Nanobody variants against a bulb-type lectin domain

The site on this bulb-type lectin domain-containing protein mixes aromatic and aliphatic side chains with amides and charged groups, spread over strands and loops. A binder has to cover the nonpolar parts while compensating the polar ones for the water they lose. All structures and binding effects here are computed predictions, presumably reasonable but not measured.

Target sequence: MFSKLILLLTCVNFIWTFSNKLEPDSCLNRGQSIQSFNGCFQLIMQDDGNLVIYRLSKKEAIWASATDRTCSNRACMQGDGNFVVYDCQNKATWASGTNDHEGSSIYMQNDGNLVIYAWPSGRAIWASNTQTWC

Starting nanobody: QVQLQESGGGLVQPGSSLRLSCAASGFTFDHYVMAWVRQAPGKGPEWVSSIHFDDGETWYATSVKGRFSISRDNPSKTLYLQMNSLRPEDSAVYYCARDDPNKLGEEFDYRGQGTQVTVSS

Backbone model:
């Protein structure tokens, strides 16, 4: 879409500012994050092993997996629809419990909620329940 | 009160186009995935299409993909369904629906009277 792009040389400049979602079979490794489209909320896999949602405007944690006392090192949106934090021994330390929903994606939304939407319908199947103002 | 009001249905011949509209009120429209669900006589509800509120990501049932186009206008709190190349099997009452993450499960939240689409030769 030309209206979405500022093209100096190519039409792909926009693709690597941030992502607001994880597709099936994608992970956040330590230090990686997704961010709501409005820039207000960040889901980050921290180096301390915690997976945390921040409201960036107030430097405030609004949700956490509480995996900071483990060697957790990635959060994966699995192809089976489960969103899982794994440790250094490949043991699950936290999970959404949403297996049996193949093709689901997880979104860091503009309203501060983190939501897993099922494929193919886009029906919400899990939420952090962290709706708040920016 | 959450209100969803559908319009734009009608009686048309196969191959025709229709554009459905849904006026929404009573909730923060731009915080919800919105969907179209249809129900033919004697059948259960069938999900048609959904659209996300942040990035406009769309989902389509295989039976309508390539023929139908969902869109939304968040300022006017309006959801649309452009239906092209209509077939007799598309005949149904079409409902505007909300995907409420506080009511997790397989069922969309629809409340309107719906709008009848009838495709017959």
């Amino acid at each position: 879409m030309f209206s979405k792009l500022i093209l100096l040389l190519t039409c792909v400049n926009f693709i690597w500012t941030f992502s607001n979602k994880l597709e099936p079979d994608s992970c956040l490794n330590r230090g990686q994050s997704i961010q709501s489209f409005n820039g207000c909320f960040q889901l980050i896999m921290q180096d301390d092993g915690n997976l945390v949602i921040y409201r960036l405007s107030k430097k405030e944690a609004i949700w956490a997996s509480a995996t900071d006392r483990t060697c957790s090192n990635r959060a994966c949106m699995q192809g089976d629809g489960n969103f899982v934090v794994y440790d250094c021994q490949n043991k699950a330390t936290w999970a959404s419990g949403t297996n049996d929903h193949e093709g689901s994606s997880i979104y860091m939304q503009n309203d501060g909620n983190l939501v897993i939407y099922a494929w193919p319908s886009g029906r919400a199947i899990w939420a952090s329940n962290t709706q708040t103002w920016c | 009160q959450v209100q969803l009001q559908e319009s734009g249905g009608g009686l048309v011949q196969p191959g025709s186009s229709l554009r459905l509209s849904c006026a929404a009120s009573g909730f923060t429209f731009d915080h919800y995935v919105m969907a179209w669900v249809r129900q033919a006589p004697g059948k259960g509800p069938e999900w048609v299409s959904s659209i996300h509120f942040d990035d406009g990501e769309t989902w389509y049932a295989t039976s309508v993909k390539g023929r139908f186009s969902i869109s939304r206008d968040n300022p006017s709190k309006t959801l649309y369904l452009q239906m092209n190349s209509l077939r007799p099997e598309d005949s149904a009452v079409y409902y505007c629906a909300r995907d409420d993450p506080n009511k997790l499960g397989e069922e969309f939240d629809y409340r309107g009277q719906g709008t009848q689409v009838t495709v017959s030769s």

Residues are numbered sequentially along each chain, not by an antibody scheme. Each round edits the parent sequence, meaning the best nanobody so far, and is compared with it.

Round 1 is E57D, in CDR2, and modeling suggests that the binder gains affinity. Both acids form a salt bridge with target K21, but aspartate adds a hydrogen bond to target Y107, so the shorter side chain may place its carboxylate better. Elsewhere, binder D55 gains a hydrogen bond to target N20, and binder D100 loses its backbone bond to target R123. E57D is carried forward.

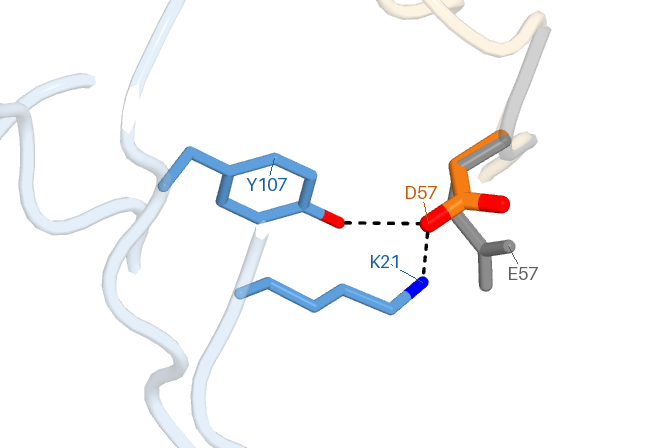
E57D beside target K21 and Y107, with the old side chain in gray, the new one in orange and target residues in blue. Each close-up shows one of several predicted models, with close polar atoms joined by dashes; only those that persist from model to model count as bonds in the text.

In round 2, D54E is predicted to destabilize the complex. Binder D54, in CDR2, hydrogen-bonds to both the backbone and side chain of target N110. Glutamate reaches target Q109 but keeps only the backbone bond, suggesting that it is too long for this spot. Binder H52 also loses its packing against Q109, and binder D55 its bond to target N20. The parent sequence stays.

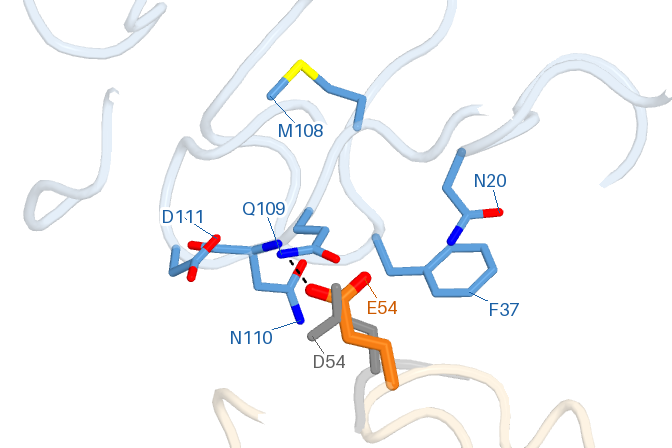
D54E with target Q109, N110 and nearby residues.

For round 3, the predicted binding outcome of N102S is a wash. This CDR3 asparagine only grazes target N129 and Q131, and serine makes no lasting contact, so there is probably little to lose. The edit is not kept.

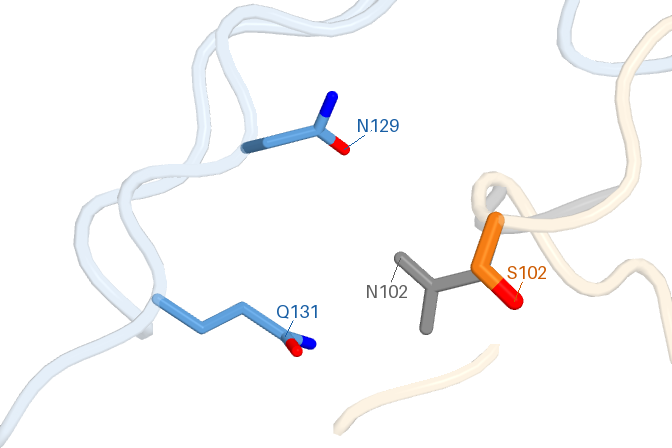
N102S with target N129 and Q131.

When round 4 puts F108W into CDR3, predicted affinity holds. Phenylalanine lies against target S121 and R123, while tryptophan meets only R123. Either ring can presumably cover the arginine, and the parent sequence keeps F108.

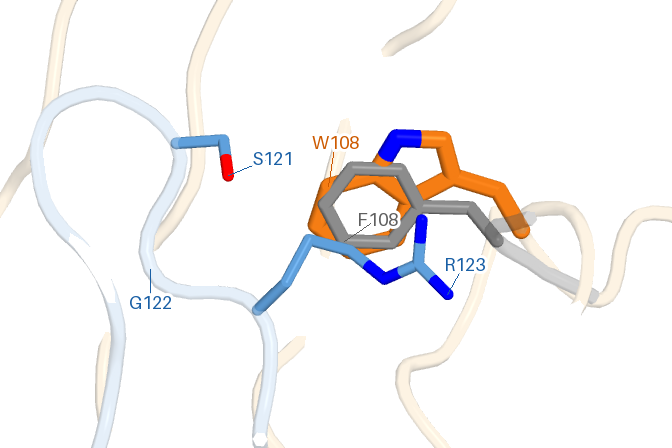
F108W with target S121, G122 and R123.

Versus the parent sequence, round 5's D54K/D55L variant is probably a far weaker binder. The two aspartates hydrogen-bond to target N110 and N20 respectively, and without them the binder cannot be placed reliably. Losing both acids and adding a positive charge near target K21 may be the cause, though the edits cannot be separated. Neither is kept.

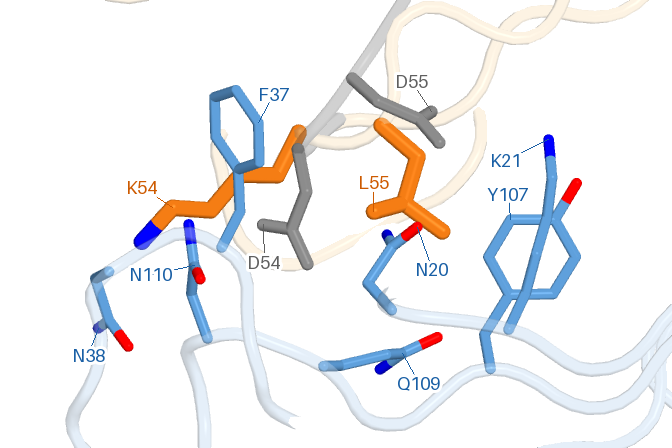
D54K/D55L laid onto the parent's pose, with target N20, K21 and N110.

The computed call on D57Y/W59L, in round 6, is much weaker binding. In the parent, D57 bonds to target K21 and Y107, while W59 spreads over target Y107, Y117 and P120 through G122. The variant has no dependable bound structure, plausibly because it gives up both a charge pair and a broad ring. Both edits are dropped.

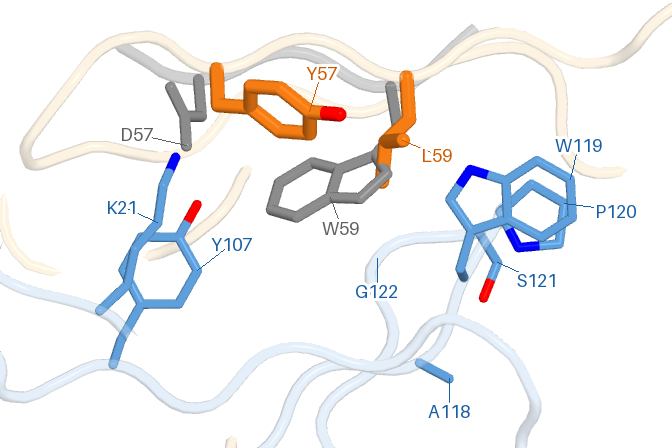
D57Y/W59L with target K21, Y107 and the loop around P120.

Round 7 makes E106M/E107Y in CDR3, and modeling suggests a large loss of affinity. Binder E106 bonds to target R123 through its backbone, and E107 only brushes that arginine. The variant's placement is uncertain, and these modest contacts do not explain the drop, although less negative charge near R123 may matter. The glutamates stay.

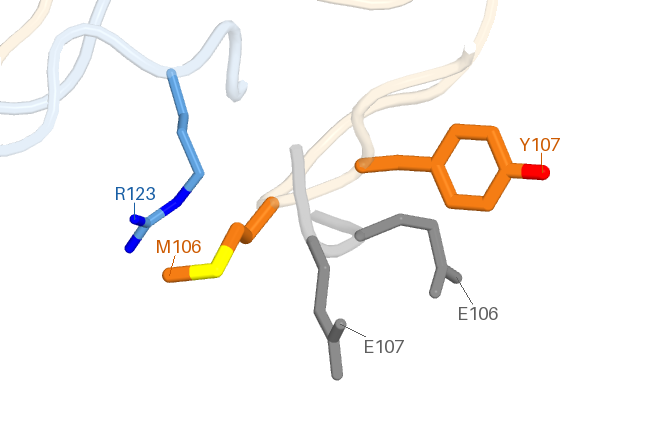
E106M/E107Y with target R123.

In round 8, D54S/D55H is predicted to destabilize the complex severely. No reliable binding mode emerges to show whether the bonds to target N110 and N20 survive. Both replacements can hydrogen-bond, so polarity alone seems insufficient at this pair. The parent sequence is unchanged.

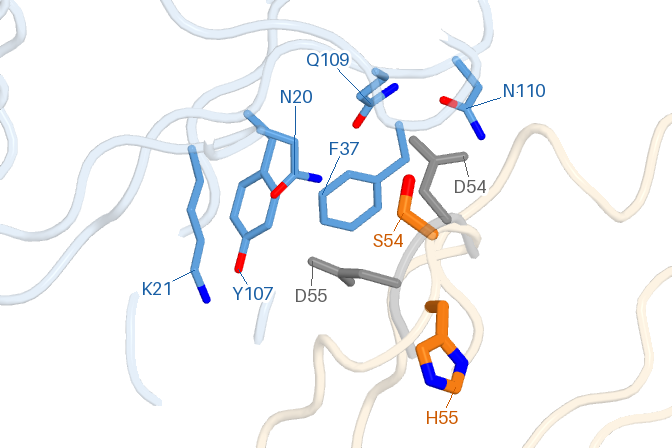
D54S/D55H with target N20, K21 and N110.

For round 9, the expected outcome of H52F/D54E is a large loss. Binder H52, in CDR2, nestles among target Y107, Q109 and Y117 and hydrogen-bonds to Q109, which a phenyl ring cannot do. The variant cannot be positioned with confidence. D54E alone costs less in round 2, so H52F probably adds damage of its own. Neither edit is kept.

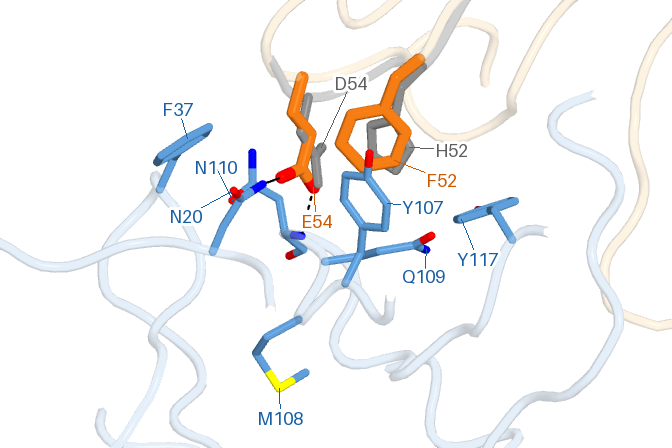
H52F/D54E with target Y107, Q109, N110 and Y117.

When round 10 puts F53P/F108Y into the binder, predicted affinity rises sharply. In CDR2, proline gives up the contact of F53 with target Q109, while Y108 stays against target R123 and leaves S121. Binder P101 now meets target V115, and binder D99 loses its packing against target A124. These contacts do not readily explain so large a gain. Proline may stiffen its loop favorably, or tyrosine may suit the polar surroundings, but neither edit is tested alone. Both are carried forward.

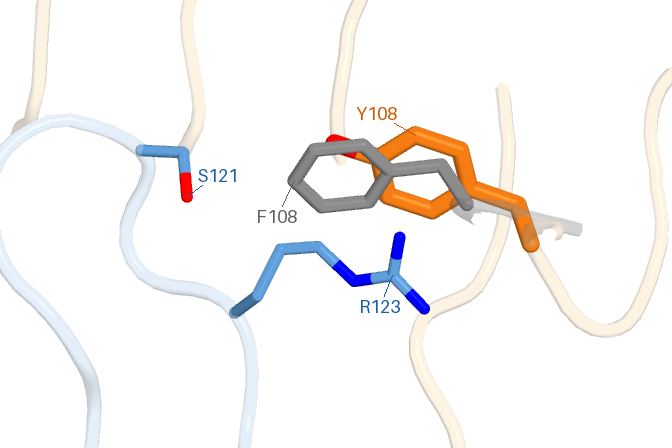
F108Y with target S121 and R123.

Versus this new parent sequence, round 11's N102S/L104V variant is probably the stronger binder. Binder position 102 remains marginal, with serine just grazing target N129. At 104, also in CDR3, leucine touches target A124 and I125, and valine only I125. N102S is neutral on the earlier parent, which points tentatively to L104V. No added contact explains the gain, though a compact branched side chain may fit this strand more easily. Both edits are kept.

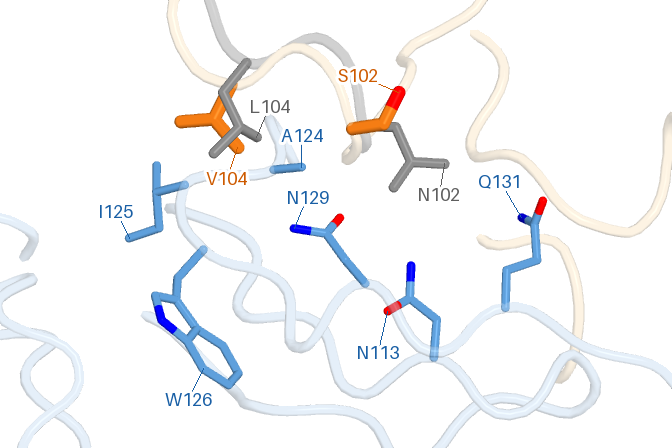
N102S/L104V with target A124, I125, N129 and Q131.

The computed call on S50Y/V104Y, in round 12, is much weaker binding. Binder S50, in CDR2, bonds to the backbone of target S121, and V104 rests on target I125. With tyrosines there, no trustworthy complex is found, perhaps because one or both rings crowd the interface. The smaller residues stay.

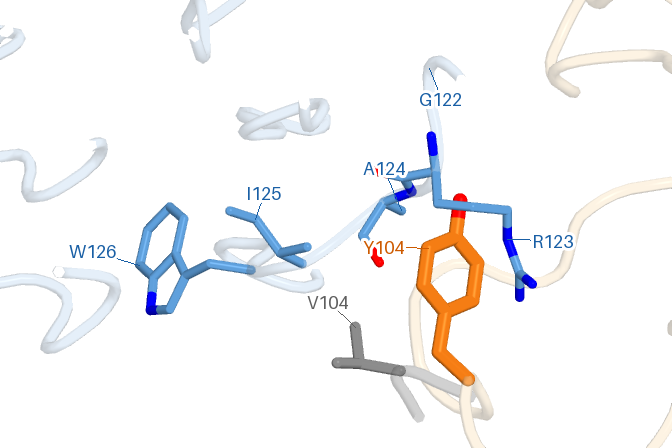
V104Y laid onto the parent's pose, with target G122 through W126.

Round 13 is H31L, in CDR1, and modeling suggests that the binder loses affinity. Histidine touches target D111, Q131 and W133. Leucine keeps the first two but misses W133, and a new contact between binder V104 and target A124 apparently does not compensate. A flat, polar ring seems to suit this patch better, and H31 stays.

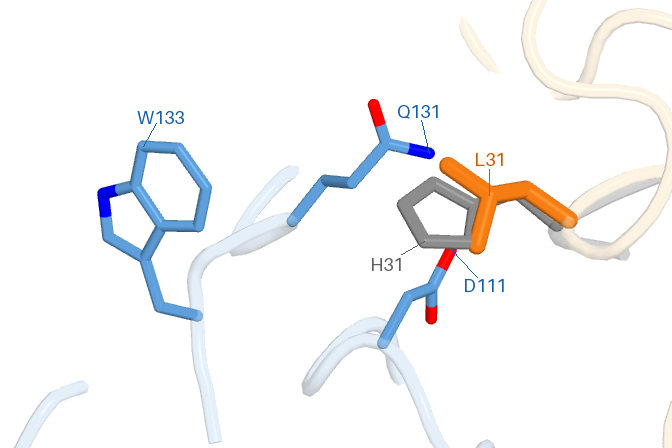
H31L with target D111, Q131 and W133.

In round 14, P101L/Y108E is predicted to destabilize the complex greatly. Leucine trades proline's seat on target V115 for glancing contacts, and glutamate fails to hold target R123 despite its opposite charge. Binder D99 loses its salt bridge to R123, and binder H31 leaves target Q131 and W133, although binder V104 picks up target W126. Such scattered changes suggest that the binder shifts. Both edits are dropped.

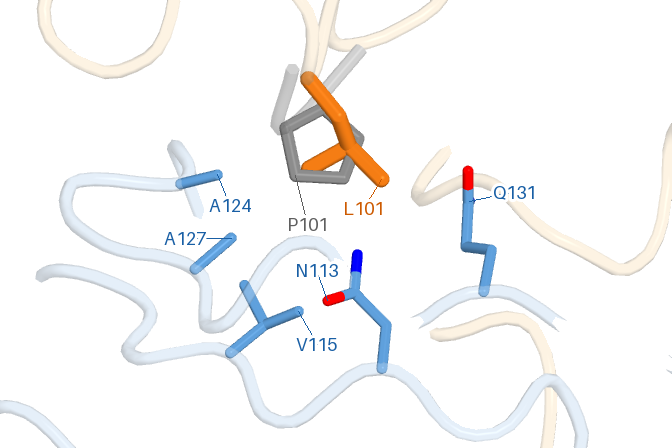
P101L with target N113, V115 and A124.

For round 15, the expected outcome of H52V/P101S is a large loss. Valine retains target Y107 but loses Y117 and Q109, including the hydrogen bond. Serine keeps target V115 and adds a bond to target N113. Again binder H31 leaves target Q131 and W133 as V104 gains target W126. The contacts cast suspicion on H52V, but losing proline's rigidity could also matter. Neither edit is kept.

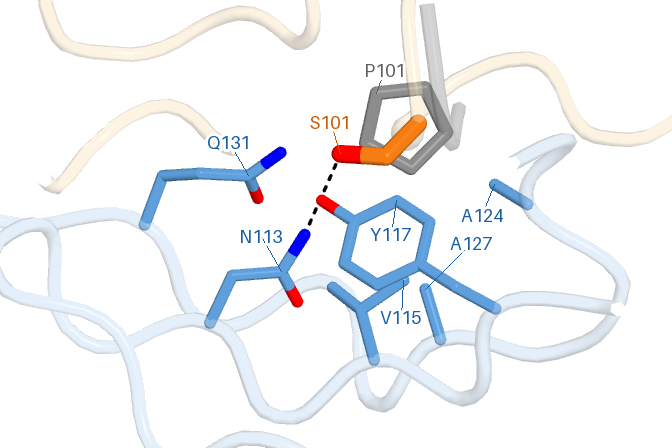
P101S with target N113, V115 and Y117.

When round 16 puts D54Y/D55L into the binder, predicted affinity falls steeply. Tyrosine leans on target N110 without aspartate's hydrogen bonds, and leucine touches target N20 and F37 in place of this parent's salt bridge to K21. Binder H31 and H52 lose packing against target Q131 and Q109 respectively, while V104 gains target W126. Bulk seems a poor substitute for the polar bonds, and the edits are dropped.

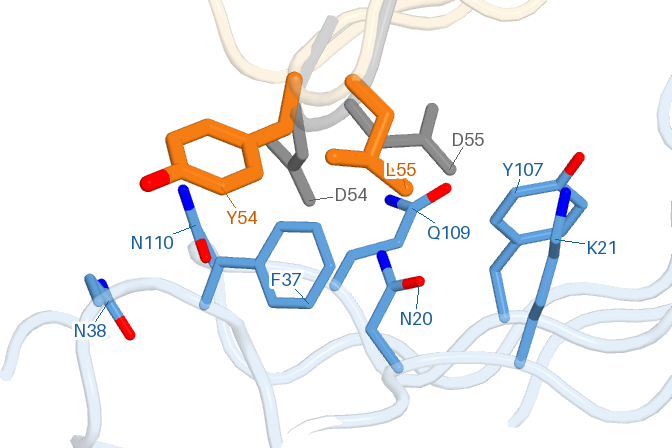
D54Y/D55L with target N20, K21, F37 and N110.

The best design overall is that of round 11. It carries F53P/E57D/N102S/L104V/F108Y, has a confidently modeled interface, and is predicted to bind far better than the start.

Final sequence: QVQLQESGGGLVQPGSSLRLSCAASGFTFDHYVMAWVRQAPGKGPEWVSSIHPDDGDTWYATSVKGRFSISRDNPSKTLYLQMNSLRPEDSAVYYCARDDPSKVGEEYDYRGQGTQVTVSS

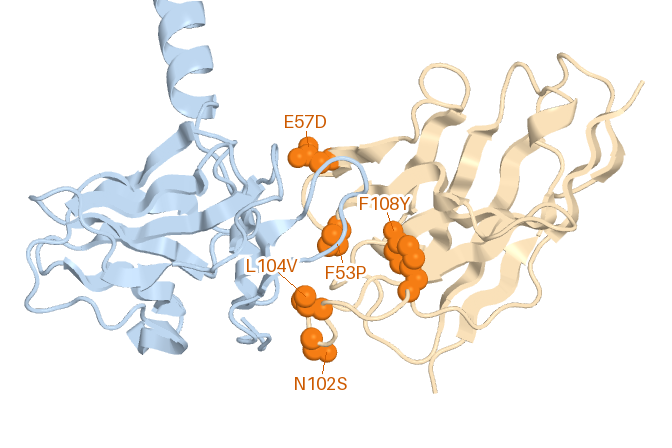
The whole final complex, with the target in pale blue, the binder in pale orange and side chains that differ from the start as orange spheres.

For this target, the predictions favor short acids in CDR2: binder D54 for target N110, D55 for K21, and D57 for K21 and Y107. They also favor rings at binder H52 among target Y107, Q109 and Y117, at W59 over the target's P120 loop, and at H31 beside target W133. In CDR3, binder D99 and an aromatic residue at 108 engage target R123, while compact P101 and V104 meet target V115 and I125. The largest predicted gain comes from binder P53 and Y108 together.

The predictions disfavor lengthening D54 and putting leucine at 31. On the evidence of paired edits, they also argue against stripping acids from CDR2 or CDR3, replacing H52 with a nonpolar residue, shrinking W59, replacing P101, putting an acid at 108, and placing bulky rings at both 50 and 104.